The target is the transcriptional repressor TraM from Brucella intermedia, possibly just one domain of it. The site is mostly helical, with a hydrophobic stretch bordered by polar residues and loops.

Target: MGREDLESLAVDALVEHRKLAAKAEALFGDLPEEQRNGSSPGGPAYLGYVKAMIAMHAQMTALSSLLGVLGYVPAVPEP

The binder is an antibody Fv, starting from: VH: EVQLVQSGAELKKPGESLKISCKASGYNFTGEFMVWVRQMPGEGLEWMGSIFPILSFTRYSLSFEGRVTFSVDKSTTTAYLQWSSLKVSDSAIYYCARHILRPGPDSRLDPWGQGTLVTVSS VL: DIVMTQSPSSLSASVGDRVTITCRASQSIGGYLNWYQQKPGKAPKVLIYAARSLESGIPSRFSGSGSGSHFTLTISSLQPEDFATYYCQETYLIFLLTFGQGTKVEIK

Structure prediction before any mutation:
């Protein structure tokens, strides 16, 4: 795979990373206070947040691998 | 009030193991990242890595991968930083910090623990 | 990794002076930049997040500006309690955080 194609994959992954991070934080901010402060974790809203964190972590692993192969962090269109 | 309280200063010899702690209170410990930061004497701040306690997802910076281990005890809301074999070059102050994730650029490290001084000498 | 370079490495100034510290990123990071203050013997604390947003409880003499790859922290009227080291930090890649090397501010 050529460097231009690998860079394109890494740029797409960086954009996706930003989207997943934003989703996880939004879901955390929408949690009931007792779930945000840890006094009553669980339930559908909390599970939704944890699923978003899992998705973000899995994608970060793939992104880290792409950046490791590419050898640098490419410039991302306007974050 | 959100607080991170770290274990006390350590005086160790090269080759010894060490486990230092960061006790968290006042927030959802399992639902947010915990970050470890090293500050060598007279030097700046170095991100060592992060742990997400629910599933113990860890990320280590390349400089620290294989050198340290992050872990958590969810029942005591305590994070740990551990060395299997200390070097003199591990002498530093070590901080834990809560990583607040927010949409866009609003994420930051707040609060920080008070730091744990680790001195490794022959 | 994104490299963060601060300047100057240190400075001396008098009480009442306007102080400006710069931070450059090796690539554009938009507004994904924080500023921390660390006083001797103390843990760092956040001053500015998102390049320009003042953290709650921080005096208004502190301000941040910039976007892209060039950022500044300004102290409009230096006070004796502002003797500290200041760090910028990129938050663009939340799994690979990078700090600038720090700027030490000494009060004359």
């Amino acid at each position: 795979m050529g460097r231009e194609d690998l860079e394109s994959l890494a740029v797409d992954a960086l954009v996706e990373h930003r989207k997943l991070a934003a989703k996880a934080e939004a879901l955390f901010g929408d949690l009931p206070e007792e779930q945000r402060n840890g006094s009553s974790p669980g339930g559908p809203a909390y599970l939704g947040y944890v699923k978003a964190m899992i998705a973000m972590h899995a994608q970060m692993t793939a992104l880290s691998s792409l950046l490791g192969v590419l050898g640098y962090v490419p410039a991302v269109p306007e974050p | 009030e959100v607080q991170l309280v770290q274990s006390g200063a350590e005086l160790k010899k090269p080759g010894e193991s060490l486990k230092i702690s960061c006790k968290a209170s006042g927030y959802n410990f399992t639902g947010e990242f915990m970050v470890w930061v090293r500050q060598m004497p007279g030097e700046g701040l170095e991100w060592m890595g992060s742990i997400f306690p629910i599933l113990s997802f860890t990320r280590y910076s390349l400089s620290f991968e294989g050198r340290v281990t992050f872990s958590v005890d969810k029942s005591t809301t305590t994070a740990y930083l551990q060395w299997s074999s200390l070097k003199v070059s591990d002498s530093a102050i070590y901080y834990c910090a809560r990583h607040i994730l927010r949409p866009g650029p609003d994420s930051r490290l707040d609060p920080w623990g008070q730091g744990t001084l680790v001195t490794v000498s022959s | 990794d994104i490299v963060m370079t601060q300047s100057p490495s240190s400075l001396s100034a008098s009480v009442g002076d306007r102080v400006t510290i710069t931070c450059r990123a090796s690539q554009s990071i938009g507004g994904y930049l924080n500023w921390y203050q660390q006083k001797p013997g103390k843990a760092p604390k956040v001053l500015i997040y998102a390049a320009r947003s003042l953290e709650s409880g921080i005096p208004s003499r502190f301000s941040g500006s910039g976007s892209g790859s060039h950022f500044t922290l300004t102290i409009s009227s230096l006070q004796p309690e502002d003797f500290a080291t200041y760090y910028c930090q990129e938050t663009y890649l939340i799994f690979l955080l990078t700090f600038g090397q720090g700027t030490k501010v000494e009060i004359k």

Binder residues carry H: (heavy chain) or L: (light chain), and unprefixed residues belong to the target. Numbering is sequential along each chain. All structures and binding outcomes are computed, and none has been measured. Each mutant is built on the best design so far, the reference, and compared with it.

## Mutant 1

When L:Ile94 to Asp and L:Phe95 to Tyr are introduced into CDR-L3, predicted binding weakens. The aspartate trades packing on His17 and Met56 for a hydrogen bond to His17. The tyrosine keeps Met60 and Leu63 and bonds to the Ser64 backbone, but leaves His17. The new bonds may not repay the lost packing, though neither substitution is isolated.

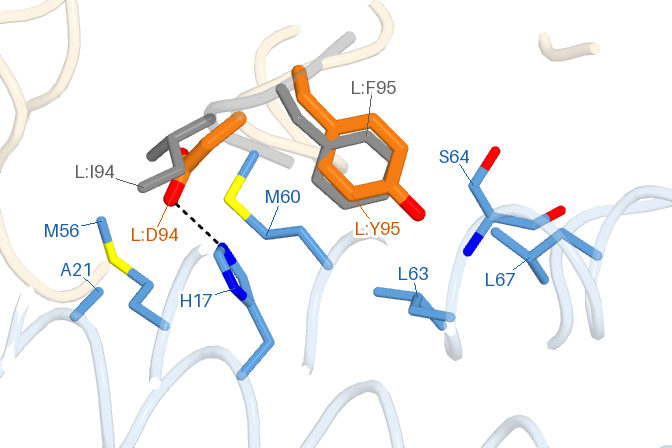
L:Ile94 to Asp and L:Phe95 to Tyr near His17, Met56 and Met60, with old side chains gray, new ones orange and target residues blue. These views use one predicted model apiece and draw its polar contacts as dashes; the description keeps to bonds found in a majority of the models.

## Mutant 2

Predicted binding with L:Ile94 to Thr worsens. Threonine packs on His17 and hydrogen-bonds to it, but loses Met56. A hydroxyl may be a poor replacement for hydrocarbon beside that methionine.

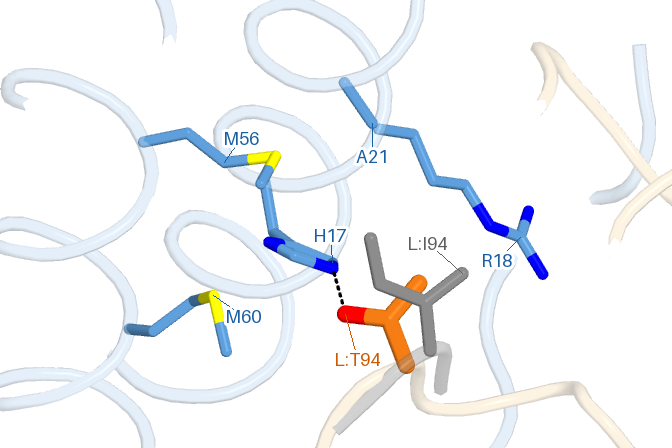
L:Ile94 to Thr with His17, Met56 and Met60.

## Mutant 3

With H:Leu101 to Met in place, the binder is predicted to underperform the reference. This CDR-H3 leucine packs on Glu25 and Met53, whereas methionine touches Met56 instead. The branched side chain probably fits better than the flexible one.

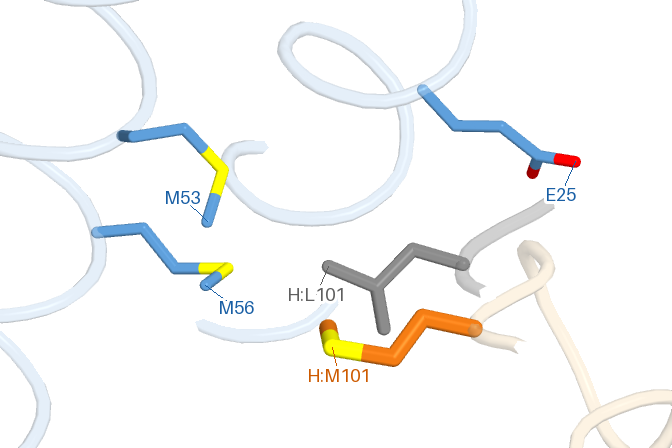
H:Leu101 to Met with Glu25, Met53 and Met56.

## Mutant 4

Introducing H:Asn28 to Ile and L:Tyr92 to Gly sharply weakens predicted binding. No reliable bound arrangement emerges, so only the old contacts can guide us. In CDR-H1, the asparagine hydrogen-bonds to the Gln35 backbone and lies against Arg36, Asn37 and Gly38. In CDR-L3, the tyrosine packs on Val76 and its backbone bonds to Arg18. Either loss could be responsible.

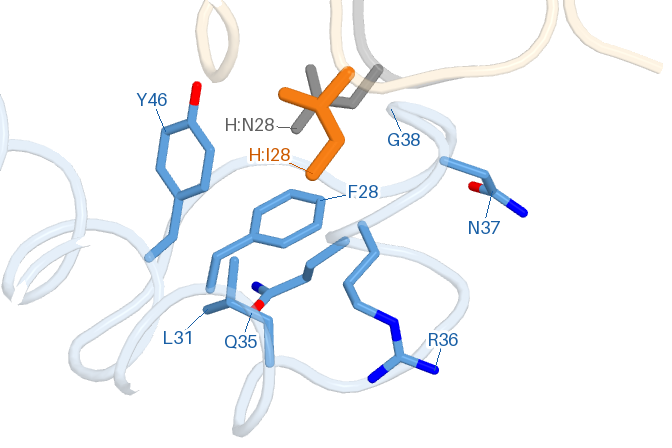
H:Asn28 to Ile beside Gln35, Arg36, Asn37 and Gly38.

## Mutant 5

Predicted binding with H:Gly31 to Ala holds. This CDR-H1 position keeps its backbone hydrogen bond to Tyr49, and the added methyl finds no new partner. The reference stays.

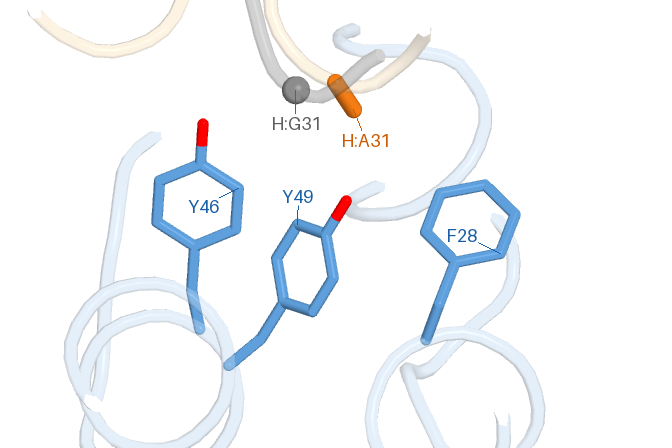
H:Gly31 to Ala with Phe28, Tyr46 and Tyr49.

## Mutant 6

With H:Gly31 to Leu in place, the binder is predicted to outperform the reference. Leucine keeps the Tyr49 bond and adds packing on Phe28, Arg36, Tyr46 and Tyr49. Filling this largely aromatic niche apparently outweighs losses elsewhere, including the bond from H:Thr30 to Tyr46. This becomes the reference.

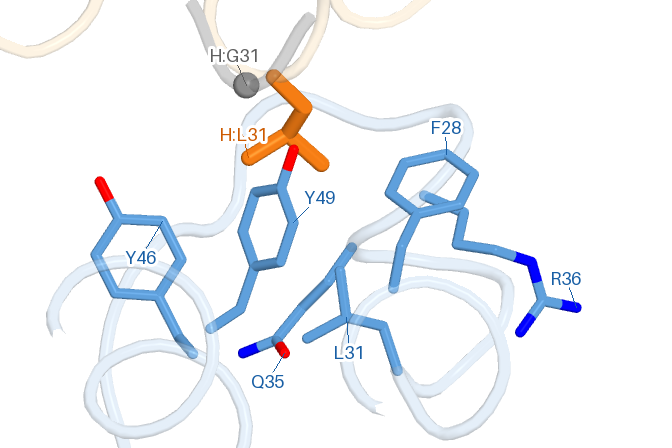
H:Gly31 to Leu among Phe28, Arg36, Tyr46 and Tyr49.

## Mutant 7

When H:Ile54 to Leu is introduced into CDR-H2, predicted binding improves. Isoleucine packs on Tyr46 and Val50, while leucine keeps only Val50, so the contacts do not explain the gain. The substitution is carried forward.

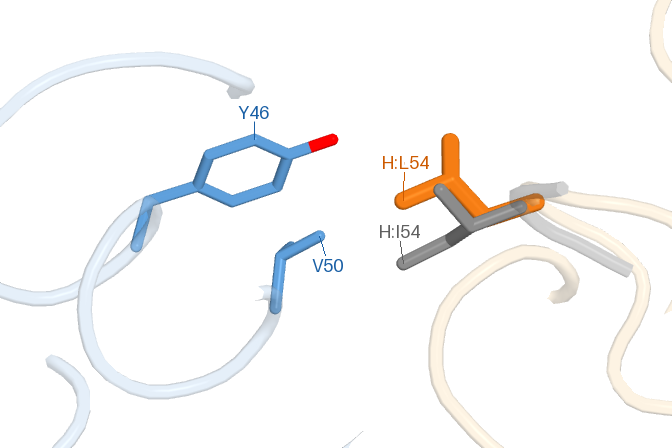
H:Ile54 to Leu with Tyr46 and Val50.

## Mutant 8

Predicted binding with H:Tyr27 to Ser and L:Tyr32 to Met worsens greatly. In CDR-L1, methionine still packs on Arg18 but loses the tyrosine's hydrogen bond to it. H:27 only grazes Asn37 in either form, yet neighboring H:Asn28 loses its bonds to the Gln35 and Gly38 backbones. The damage could come from either chain.

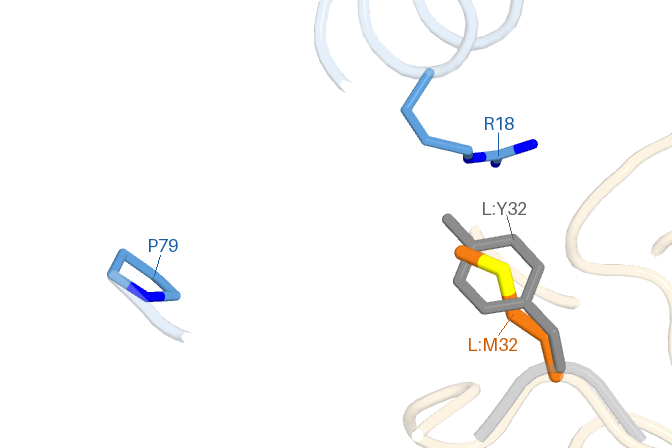
L:Tyr32 to Met with Arg18 and Pro79.

## Mutant 9

With H:Leu31 to Trp in place, the binder is predicted to fall far below the reference. Tryptophan retains Tyr46 and Tyr49 and reaches Phe28, which leucine no longer touches in the current reference. However, H:Asn28 loses its Gly38 bond, and the large ring may be crowding the loop.

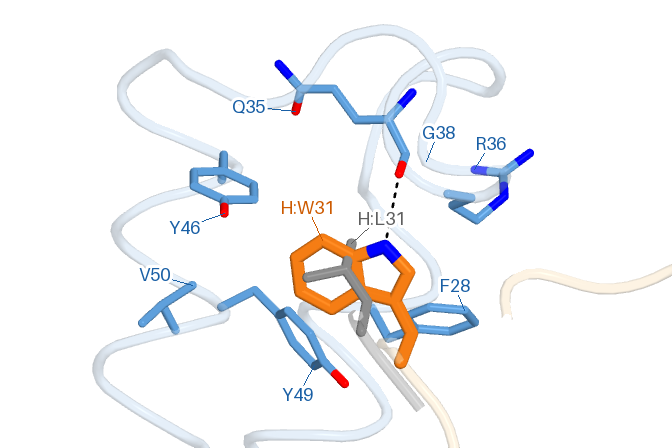
H:Leu31 to Trp near Phe28, Gly38, Tyr46 and Tyr49.

## Mutant 10

Introducing H:Phe57 to Val weakens predicted binding. The CDR-H2 phenylalanine spans the target's Ile54 and His57, but valine reaches only His57. Other binder residues gain contact with that histidine, apparently without making up for the missing ring.

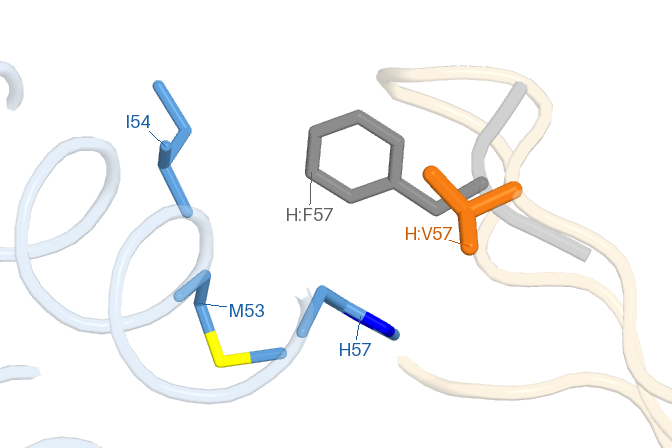
H:Phe57 to Val with the target's Ile54 and His57.

## Mutant 11

Predicted binding with H:Phe57 to Gln drops steeply. Glutamine also keeps His57 and loses Ile54. It probably fares worse than valine because it brings a polar amide to a greasy surface.

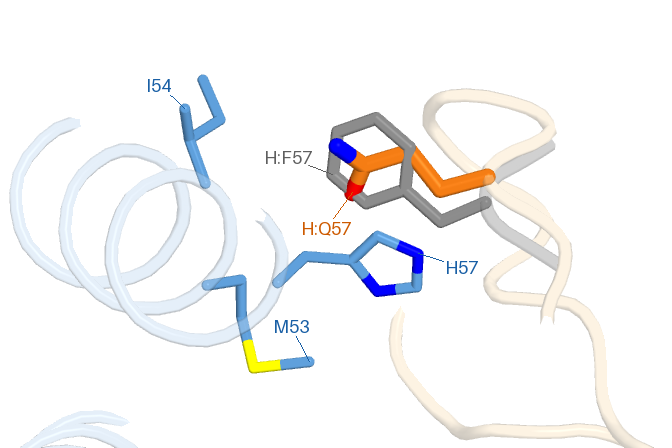
H:Phe57 to Gln with the target's Ile54 and His57.

## Mutant 12

With L:Phe95 to Asn in place, the binder is predicted to roughly match the reference. Asparagine keeps Met60 but gives up His17 and Leu63, suggesting that this ring matters less than its contacts imply. The phenylalanine stays.

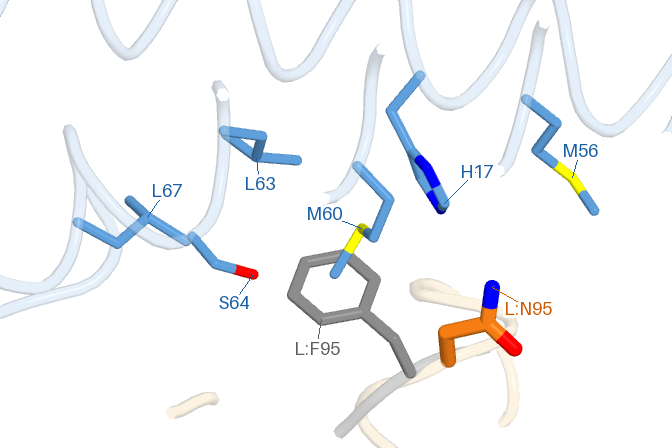
L:Phe95 to Asn with His17, Met60 and Leu63.

## Mutant 13

When H:Gly26 to Trp and L:Phe95 to Ser are introduced, predicted binding weakens. H:26, in CDR-H1, has no lasting target contact in either form. Serine loses His17 and Leu63 and only brushes Met60, while the L:Tyr92 backbone loses its Arg18 bond. Serine may be too small, or replacing glycine may strain CDR-H1.

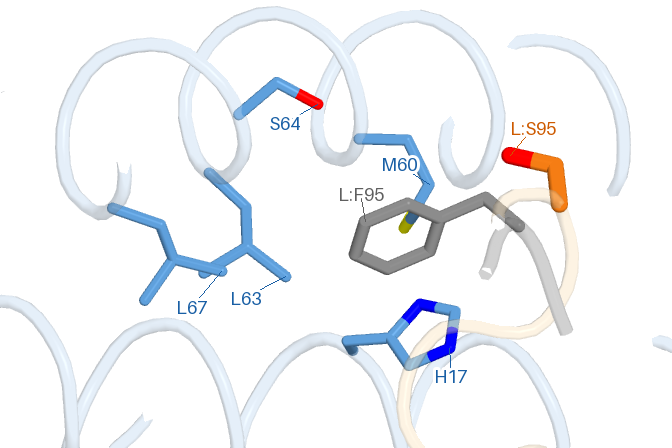
L:Phe95 to Ser with His17, Met60 and Leu63.

## Mutant 14

Predicted binding with H:Glu32 to Leu and L:Ile94 to Val improves. H:32 packs on Phe28 before and after, and leucine plausibly suits that ring better than a carboxylate. Valine gives up Met56 and Met60 but stays on His17, which now hydrogen-bonds to the backbones of L:Val94 and L:Tyr92. Since threonine also lost Met56, its setback may owe more to polarity than size. The credit cannot be divided here, and both substitutions enter the reference.

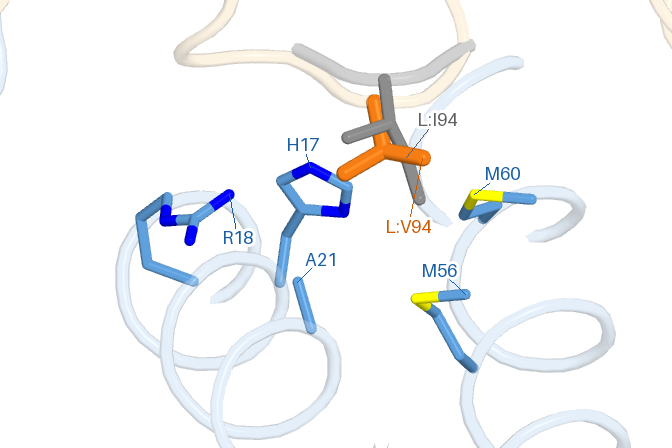
L:Ile94 to Val with His17, Met56 and Met60.

## Mutant 15

With H:Leu31 to Tyr in place, the binder is predicted to underperform the reference badly. Tyrosine keeps leucine's contacts, adds Phe28, Gln35, Arg36 and the target's Leu31, and bonds to the Gln35 backbone. Elsewhere, L:Tyr92 loses its His17 bond. As with tryptophan, the extra contacts may reflect crowding.

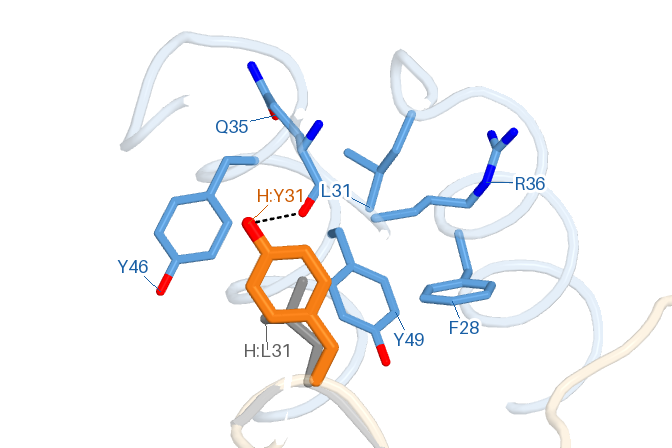
H:Leu31 to Tyr among Phe28, Gln35, Arg36, Tyr46 and Tyr49.

## Mutant 16

Introducing H:Phe57 to Asn and L:Ser28 to Lys greatly weakens predicted binding. Asparagine keeps His57 but loses Ile54. In CDR-L1, serine's packing and hydrogen bond with Glu78 vanish, and lysine merely skims Pro79, forming no salt bridge. The glutamine result makes H:57 a suspect, but both could contribute.

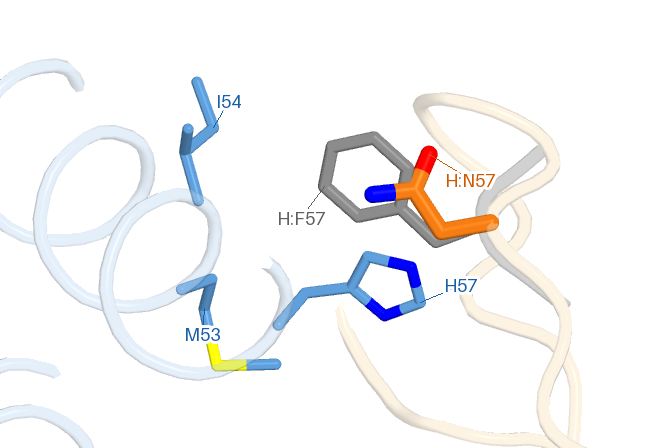
H:Phe57 to Asn with the target's Ile54 and His57.

## Mutant 17

Predicted binding with H:Phe57 to Asp worsens sharply. Aspartate gains a hydrogen bond to His57, but both it and H:Leu55 lose contact with Ile54. One bond seems unable to pay for lost hydrophobic packing and a charge at the interface.

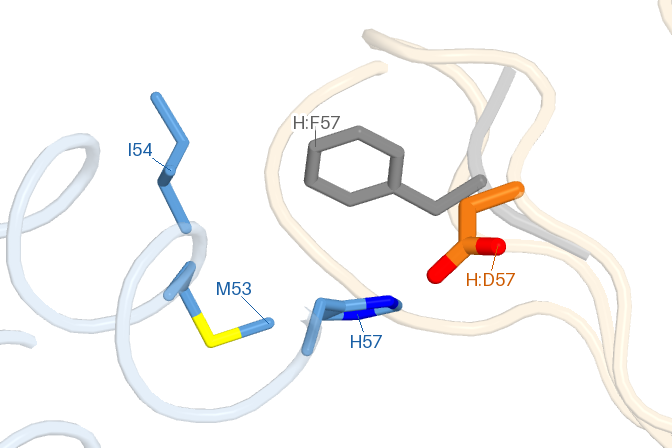
H:Phe57 to Asp with the target's Ile54 and His57.

## Mutant 18

With H:Leu55 to Asn in place, the binder is predicted to trail the reference by a wide margin. This CDR-H2 leucine packs on Ile54, whereas asparagine hardly reaches Ile54 or His57. H:Phe57 loses Ile54 too, suggesting that the two hydrophobic side chains cover it together.

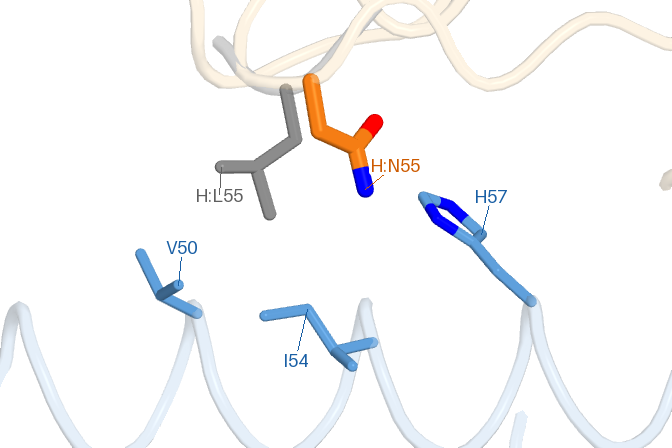
H:Leu55 to Asn with the target's Val50, Ile54 and His57.

## What this target wants

The best design is mutant 14, carrying H:Gly31 to Leu, H:Glu32 to Leu, H:Ile54 to Leu and L:Ile94 to Val. It is predicted to bind far better than the start, with a confidently modelled interface.

Final design: VH: EVQLVQSGAELKKPGESLKISCKASGYNFTLLFMVWVRQMPGEGLEWMGSIFPLLSFTRYSLSFEGRVTFSVDKSTTTAYLQWSSLKVSDSAIYYCARHILRPGPDSRLDPWGQGTLVTVSS VL: DIVMTQSPSSLSASVGDRVTITCRASQSIGGYLNWYQQKPGKAPKVLIYAARSLESGIPSRFSGSGSGSHFTLTISSLQPEDFATYYCQETYLVFLLTFGQGTKVEIK

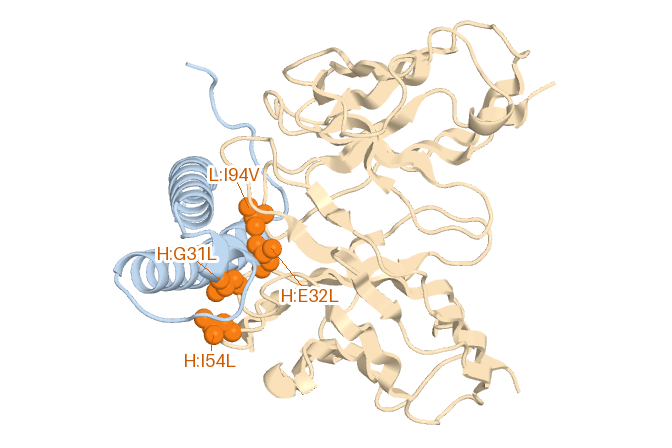
The whole final complex, with the target pale blue, the binder pale orange and side chains that differ from the start as orange spheres.

The predictions favor hydrophobic heavy-chain side chains along the target's helical face: leucine at H:31 against Tyr46 and Tyr49, leucine at H:54 on Val50, H:Leu55 and H:Phe57 together over Ile54, and H:Leu101 against Met53. H:Leu32 on Phe28 and L:Val94 on His17 are favored as a pair, while L:95 tolerates asparagine.

Around that core, they favor keeping the hydrogen bonds from H:Asn28 to the backbone of Gln35 and Gly38, from L:Tyr32 and L:Tyr92 to Arg18, and from L:Ser28 to Glu78, although these residues were only changed in paired substitutions. They disfavor large aromatics at H:31, methionine at H:101, and polar side chains at H:55, H:57 or L:94, even where those gain a hydrogen bond.